Questions on a nanobody for the very short patch repair endonuclease

A phenylalanine ends the target chain as shown here, and its exposed ring forms part of the surface this binder is meant to cover. The target is the very short patch repair endonuclease from Burkholderiales, a DNA repair enzyme that acts at T:G mismatches. The binder is a nanobody, numbered sequentially along its chain.

Target sequence: MDKVSREKRSEVMRAVRSRDTKPELVVRRTAYALGFRFRVNVKDLPGRPDLAIKSRKKAIFIHGCFWHRHQNCKRSTLPRSNQAYWAKKFAENIKRDELTMATYRSMGWEPLVIWECELADREALSERIKLYLTF
Starting binder sequence: DVQLQASGGGSVQAGGSLRLSCVASQNLENLNLAGWYRQVPGSQRERVALINNNRKSLAGSVEGRFTISRDNAKNSIYLQMNNLKPEDSAVYYCRAISPGSYWGQGTQVTVSS

That last residue is F135. Near it lie L131 and Y132, then charged R128 and E127 on a helix, with E110, P111, L112 and V113 alongside. In the starting model, the binder's L33 and L50 cover the apolar part, N52 to R55 reach the loop around E110, and the third loop (CDR3) lies near R128 and V113. Structures and effects alike are computed, not measured: each effect reported below rests on how a structure prediction model scores the interface. Each step alters the current lead, and a variant replaces it only if it is predicted to bind better.

1. Problem: P99 sits in CDR3, packed on the target's V113, and its backbone hydrogen-bonds to R128. Does P99->S weaken or strengthen binding to the target?
Solution: It weakens it, by prediction, so the starting design remains the current lead. S99 leaves V113 and R128 and rests on E118 instead. The whole pose shifts: the binder's N32 trades E110 and P111 for L112 and a hydrogen bond to R128, while L33 trades Y132 for L131. With contacts both lost and gained, the model does not show clearly why the balance is worse.

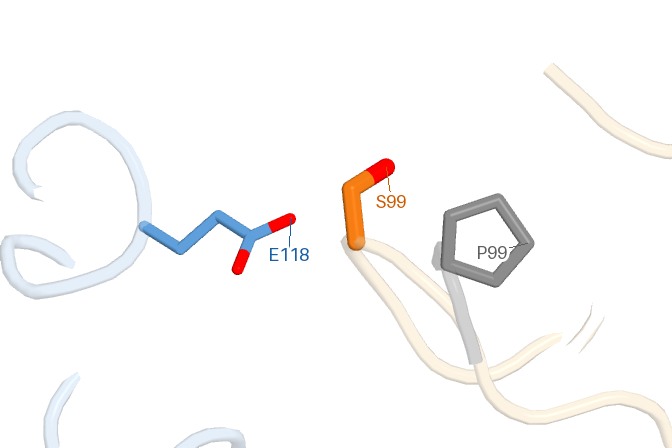
P99->S beside the target's E118, with the old side chain gray, the new one orange and the target residue blue. Each close-up shows one of several predicted models, with close polar atoms joined by dashes; the text goes by what most predictions agree on, which may be fewer bonds.

2. Problem: In CDR2, L50 packs on L131 and F135, N52 packs on E110 and F135, and R55 packs on F135 and hydrogen-bonds to its backbone. Indicate whether L50->D + N52->D + R55->Y raises, lowers, or preserves binding to the target.
Solution: It lowers it by a large predicted margin, and the current lead stays. The variant's placement is too uncertain for its new contacts to be read. Two added negative charges, one facing an apolar patch and one near acidic E110, are a plausible cause, but the three mutations cannot be separated.

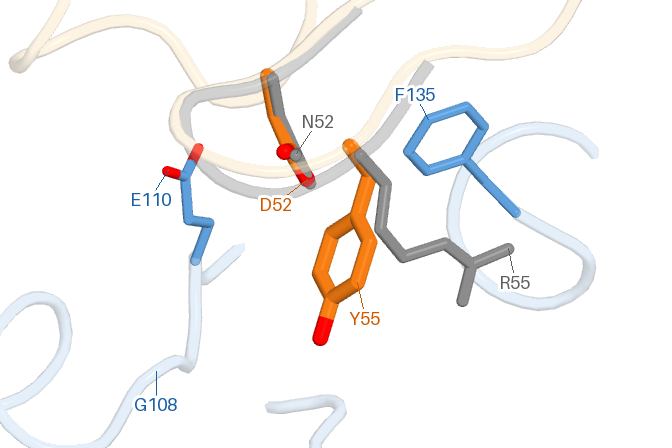
R55->Y and N52->D, shown with the target's G108, E110 and F135.

3. Problem: S98 in CDR3 uses its side chain to hydrogen-bond to the backbone of P111 and V113, and it packs on L112. Is it true that S98->T would leave binding to the target unaffected?
Solution: No, binding would drop sharply, according to the prediction, and S98 stays in the current lead. Threonine keeps the hydroxyl but adds a methyl group, and that extra bulk may be poorly tolerated here. This is only an inference, because the model does not settle on a reliable position for the variant.

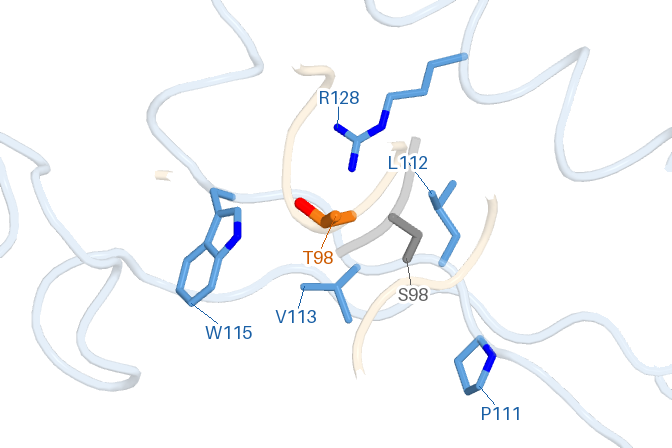
S98->T, shown with the target's P111, L112, V113, W115 and R128.

4. Problem: L50 lies in CDR2 against the side chains of L131 and F135. Does L50->K weaken or strengthen binding to the target?
Solution: It weakens it, and the predicted loss is large, so the current lead is unchanged. Lysine replaces an apolar side chain with a charged one where the target offers leucine and phenylalanine, a likely mismatch. The modelled complex is too unsure to show where K50 goes.

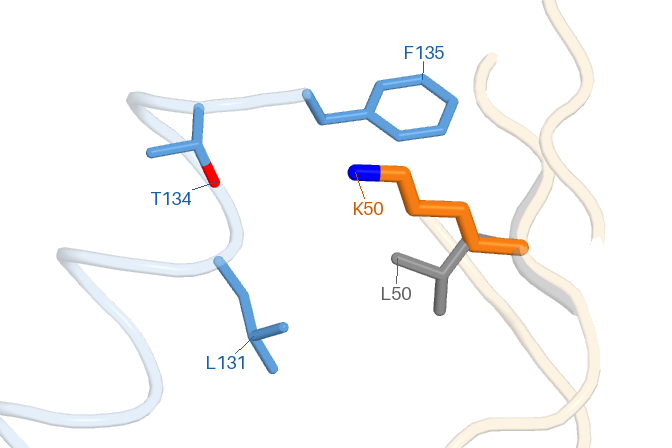
L50->K, shown with the target's L131, T134 and F135.

5. Problem: N54 in CDR2 hydrogen-bonds to the backbone of G108, P99 in CDR3 packs on V113, and Y102 at the end of CDR3 hydrogen-bonds to H70. Indicate whether N54->Y + P99->T + Y102->H raises, lowers, or preserves binding to the target.
Solution: It lowers it, with a large predicted drop, and none of the three enters the current lead. All three original side chains have a role in the starting interface, but no dependable contacts can be assigned to their replacements. Which mutation does the damage, and how, remains open.

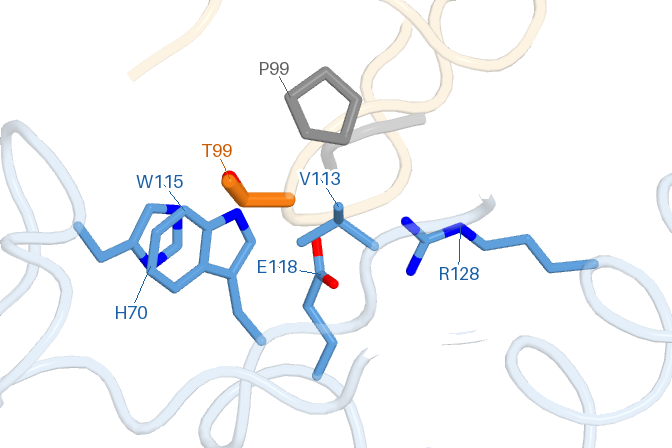
P99->T, shown with the target's H70, V113, W115, E118 and R128.

6. Problem: L33 in CDR1 packs on the rings of Y132 and F135. Is it true that L33->D would leave binding to the target unaffected?
Solution: No, binding would drop, and by a large amount in the prediction; the current lead keeps L33. Aspartate puts a negative charge where an apolar side chain met two aromatic rings, which probably costs the packing. The new contacts themselves cannot be read with confidence.

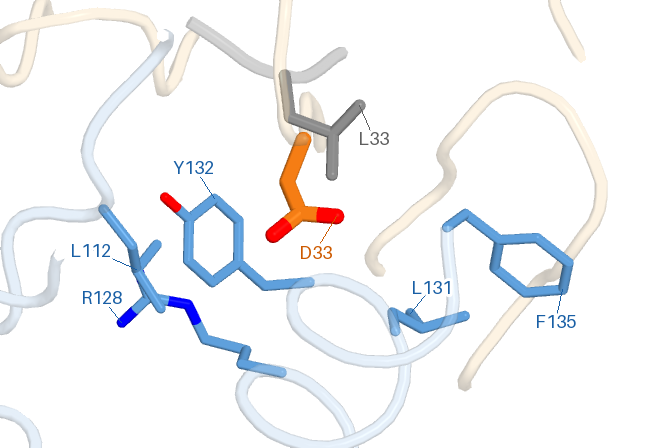
L33->D, shown with the target's L112, R128, L131, Y132 and F135.

7. Problem: N32 in CDR1 packs on E110 and hydrogen-bonds to the backbone of P111. R95, at the base of CDR3, has only slight contact with R128 and L131, and P99 packs on V113. Does N32->D + R95->K + P99->A weaken or strengthen binding to the target?
Solution: It strengthens it, by prediction, and all three mutations enter the current lead. The pose shifts. D32 now forms a salt bridge with R128 and packs on L112, K95 forms a salt bridge with E127, and A99 rests on E118. L33 moves from Y132 to L131, and N54 gains a hydrogen bond to the backbone of W109. The two new pairs of opposite charges may explain the gain, though no single mutation can claim it.

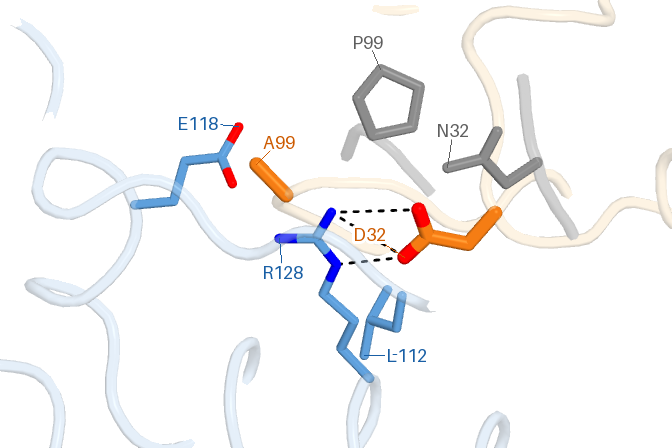
P99->A and N32->D, shown with the target's L112, E118 and R128.

8. Problem: D32 now pairs with R128, L33 packs on L131 and F135, and G100 in CDR3 lies at the edge of A124. Indicate whether D32->E + L33->I + G100->S raises, lowers, or preserves binding to the target.
Solution: It lowers it, in the prediction, so the current lead is kept. E32 retains the salt bridge but no longer packs on R128, I33 covers the same two residues as before, and S100 makes no lasting contact. Elsewhere, N54 loses its hold on G108, which may contribute. The contacts do not reveal which mutation is responsible.

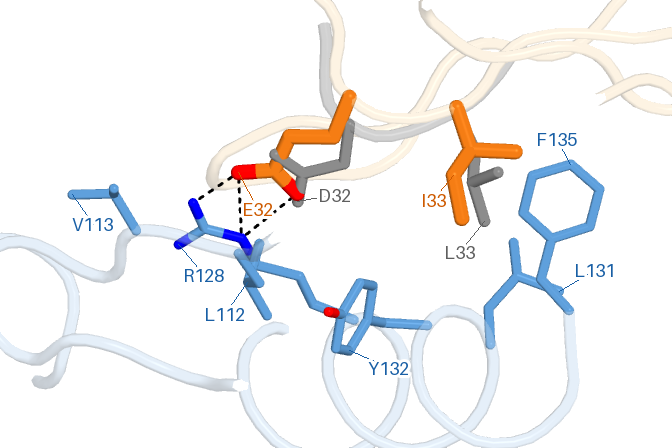
D32->E and L33->I, shown with the target's L112, V113, R128, L131, Y132 and F135.

9. Problem: L50 packs on F135 in the current pose. Is it true that L50->V would leave binding to the target unaffected?
Solution: No, binding would drop, with a large predicted loss, and L50 stays in the current lead. V50 still meets F135, but N54 loses its hydrogen bond to the backbone of G108 and R55 loses its own to the backbone of F135. Valine is smaller than leucine, so it may fill this apolar spot less well.

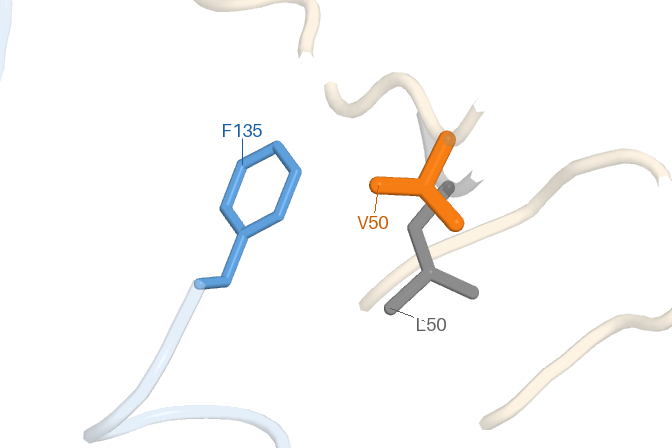
L50->V, shown with the target's F135.

10. Problem: K95, at the base of CDR3, forms a salt bridge with E127. Does K95->R weaken or strengthen binding to the target?
Solution: It strengthens it, by prediction, and R95 joins the current lead, restoring the starting residue in the new pose. The salt bridge with E127 is kept, while S101 gives up a hydrogen bond to that same glutamate. Arginine's larger charged group may suit E127 better, although the listed contacts alone do not account for the gain.

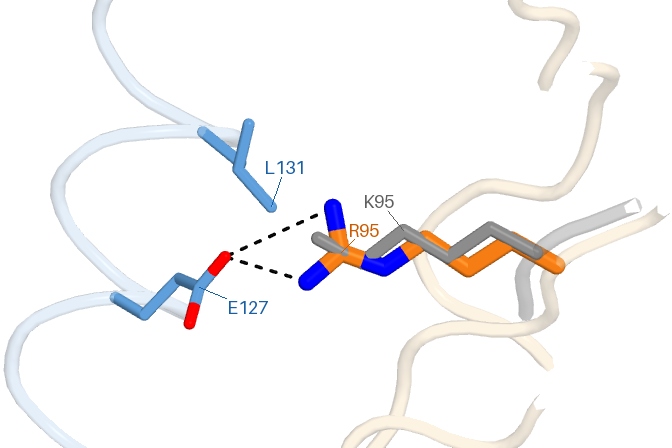
K95->R, shown with the target's E127 and L131.

11. Problem: N53 in CDR2 packs on E110 and hydrogen-bonds to it. Indicate whether N53->F raises, lowers, or preserves binding to the target.
Solution: It lowers it, in the prediction, and N53 remains in the current lead. F53 packs on R105 and E110 but cannot replace the hydrogen bond, and D32 stops packing on R128. Beside a charged glutamate, losing a polar partner probably matters more than gaining an aromatic ring.

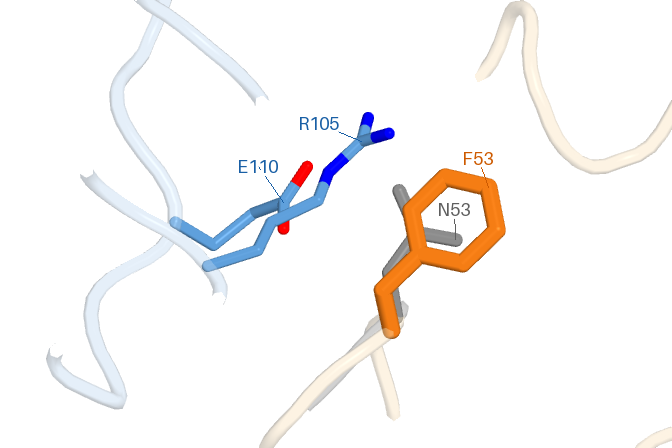
N53->F, shown with the target's R105 and E110.

12. Problem: L28 in CDR1 has no lasting contact with the target. Is it true that L28->V would leave binding to the target unaffected?
Solution: Yes, essentially unaffected, as far as the prediction can tell, and the current lead keeps L28. V28 stays clear of the target too. The one listed change is at N54, which loses its hydrogen bond to the backbone of W109. Swapping one apolar residue for another away from the interface would be expected to matter little.

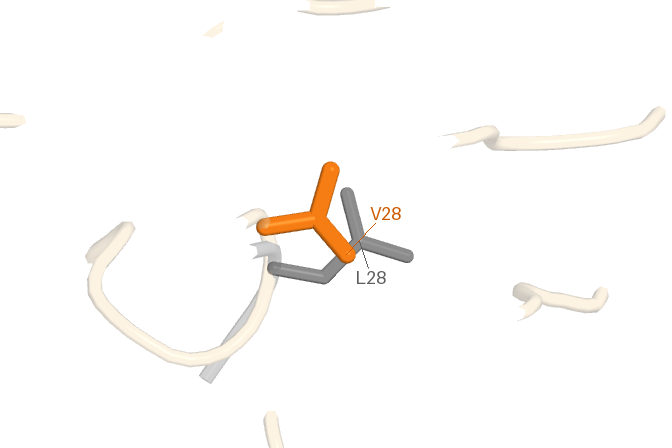
L28->V, with no target residue close enough to be drawn.

13. Problem: L33 packs on L131 and F135, N53 hydrogen-bonds to E110, and R55 packs on F135 and hydrogen-bonds to its backbone, with the target's like-charged K58 nearby. Does L33->I + N53->A + R55->F weaken or strengthen binding to the target?
Solution: It weakens it, by prediction, and the current lead holds. I33 gains Y132, and F55 spreads over G108, W109, E110 and F135. Against that, A53 has little contact with E110 and the hydrogen bond from position 55 is gone, though N54 picks up one to E110. The lost polar links may outweigh the added packing, but the mutations cannot be told apart.

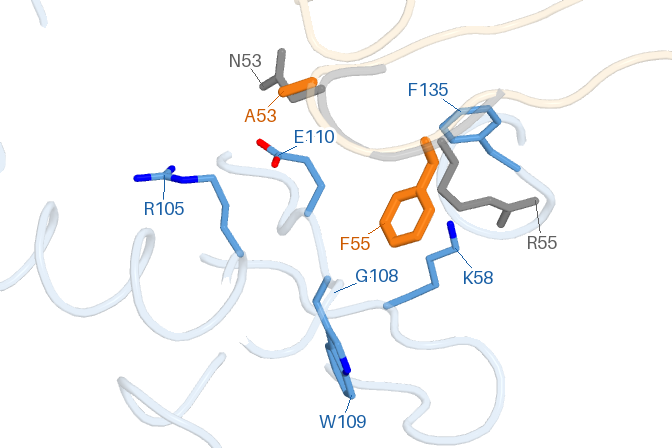
R55->F and N53->A, shown with the target's K58, R105, G108, W109, E110 and F135.

14. Problem: L33 packs on L131 and F135, I51 in CDR2 only grazes F135, and R55 both packs on F135 and hydrogen-bonds to its backbone. Indicate whether L33->V + I51->W + R55->G raises, lowers, or preserves binding to the target.
Solution: It lowers it by a large predicted margin, leaving the current lead in place. V33 keeps L131 but loses F135, W51 gains little, and G55 has almost nothing left to touch with. The pose shifts, and N52 and N53 lose their contacts with E110. Trimming two side chains that met F135 may be part of the cost, though the contributions stay mixed.

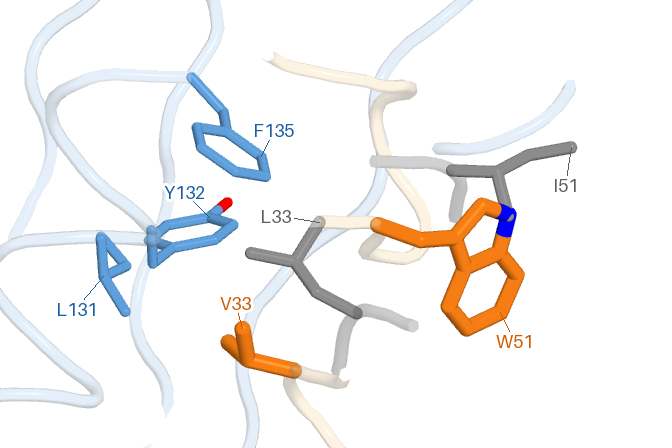
L33->V and I51->W, shown with the target's L131, Y132 and F135.

15. Problem: N52 in CDR2 packs on E110 and F135, I97 in CDR3 packs on R128 and L131, and S101 in CDR3 has no lasting contact. Is it true that N52->F + I97->V + S101->I would leave binding to the target unaffected?
Solution: No, binding would rise, by prediction, and all three mutations enter the current lead. F52 packs on E110, P111, L112, Y132 and F135. V97 adds E127 to its contacts, and I101 now packs on E123, A124 and E127. L33 gives up F135 and gains R128, while D32 packs less on its neighbours. The wider apolar and aromatic coverage probably helps, but the share of each mutation is unknown.

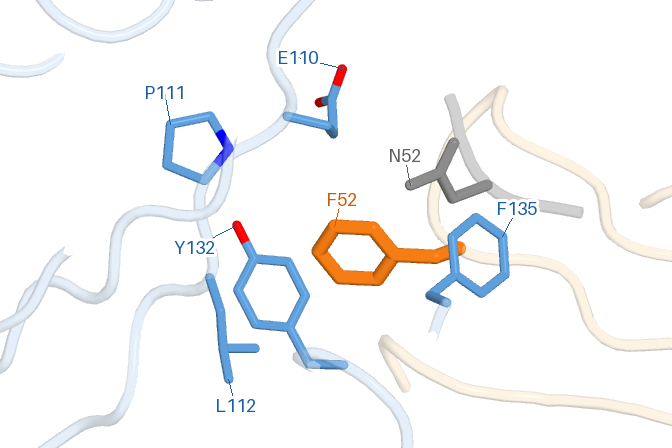
N52->F, shown with the target's E110, P111, L112, Y132 and F135.

16. Problem: S57 in CDR2 packs on F135, R95 forms a salt bridge with E127, and S98 lies lightly against A124 and R128. Does S57->P + R95->Y + S98->D weaken or strengthen binding to the target?
Solution: It weakens it, by prediction, and the current lead is unchanged. P57 loses F135, Y95 swaps the salt bridge for a hydrogen bond to E127 and packing on L131, and D98 sits near E118, which carries the same charge. L50 and R55 also stop packing on F135. Lost and mismatched charges are a reasonable suspicion, not an isolated cause.

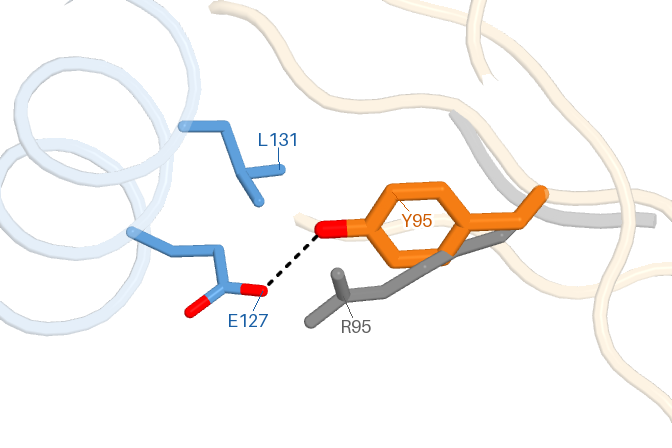
R95->Y, shown with the target's E127 and L131.

The overall best is therefore the lead from step 15, predicted to bind far better than the start. It differs from it by N32->D, N52->F, I97->V, P99->A and S101->I.

Final binder sequence: DVQLQASGGGSVQAGGSLRLSCVASQNLENLDLAGWYRQVPGSQRERVALIFNNRKSLAGSVEGRFTISRDNAKNSIYLQMNNLKPEDSAVYYCRAVSAGIYWGQGTQVTVSS

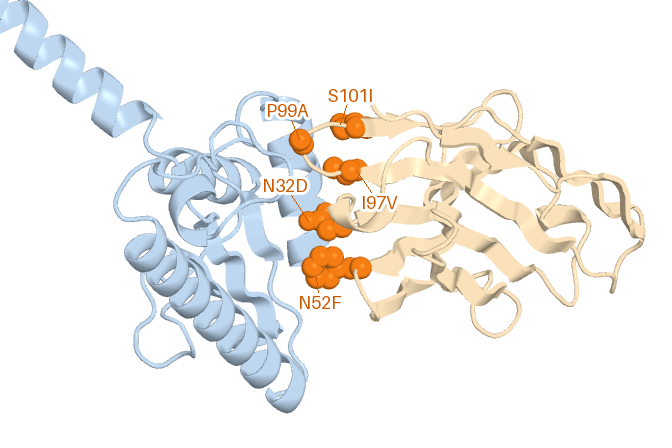
The whole final complex, with the target pale blue, the binder pale orange, and the side chains that differ from the start as orange spheres.

What this target wants from a binder

The predictions favor an apolar centre with matched charges around it. Position 50 is the clearest case: leucine suits L131 and F135, while valine or lysine alone is predicted to cost a great deal. Position 33 also favors leucine; aspartate alone does badly, while isoleucine and valine appear only in losing combinations. Phenylalanine at 52 offers broad packing from E110 to F135, but its benefit is predicted only alongside V97 and I101, which cover the helix around E127.

Around that centre, R128 appears to welcome an acid at 32, although D32 arrives with other mutations. E127 favors a basic residue at 95, with arginine predicted better than lysine. Near E110, asparagine at 53 is preferred to phenylalanine. Arginine at 55 is worth keeping, though its replacements fail only in company. Position 98 favors small serine over threonine. At 99, alanine belongs to a successful combination, while serine alone does worse in the starting design.

What to avoid, on these predictions, is charge against L131, Y132 and F135, and a shorter side chain at 50. Acids near E110 or E118 are also suspect, though they are tried only in combinations. Position 28, away from the contact surface, leaves more freedom.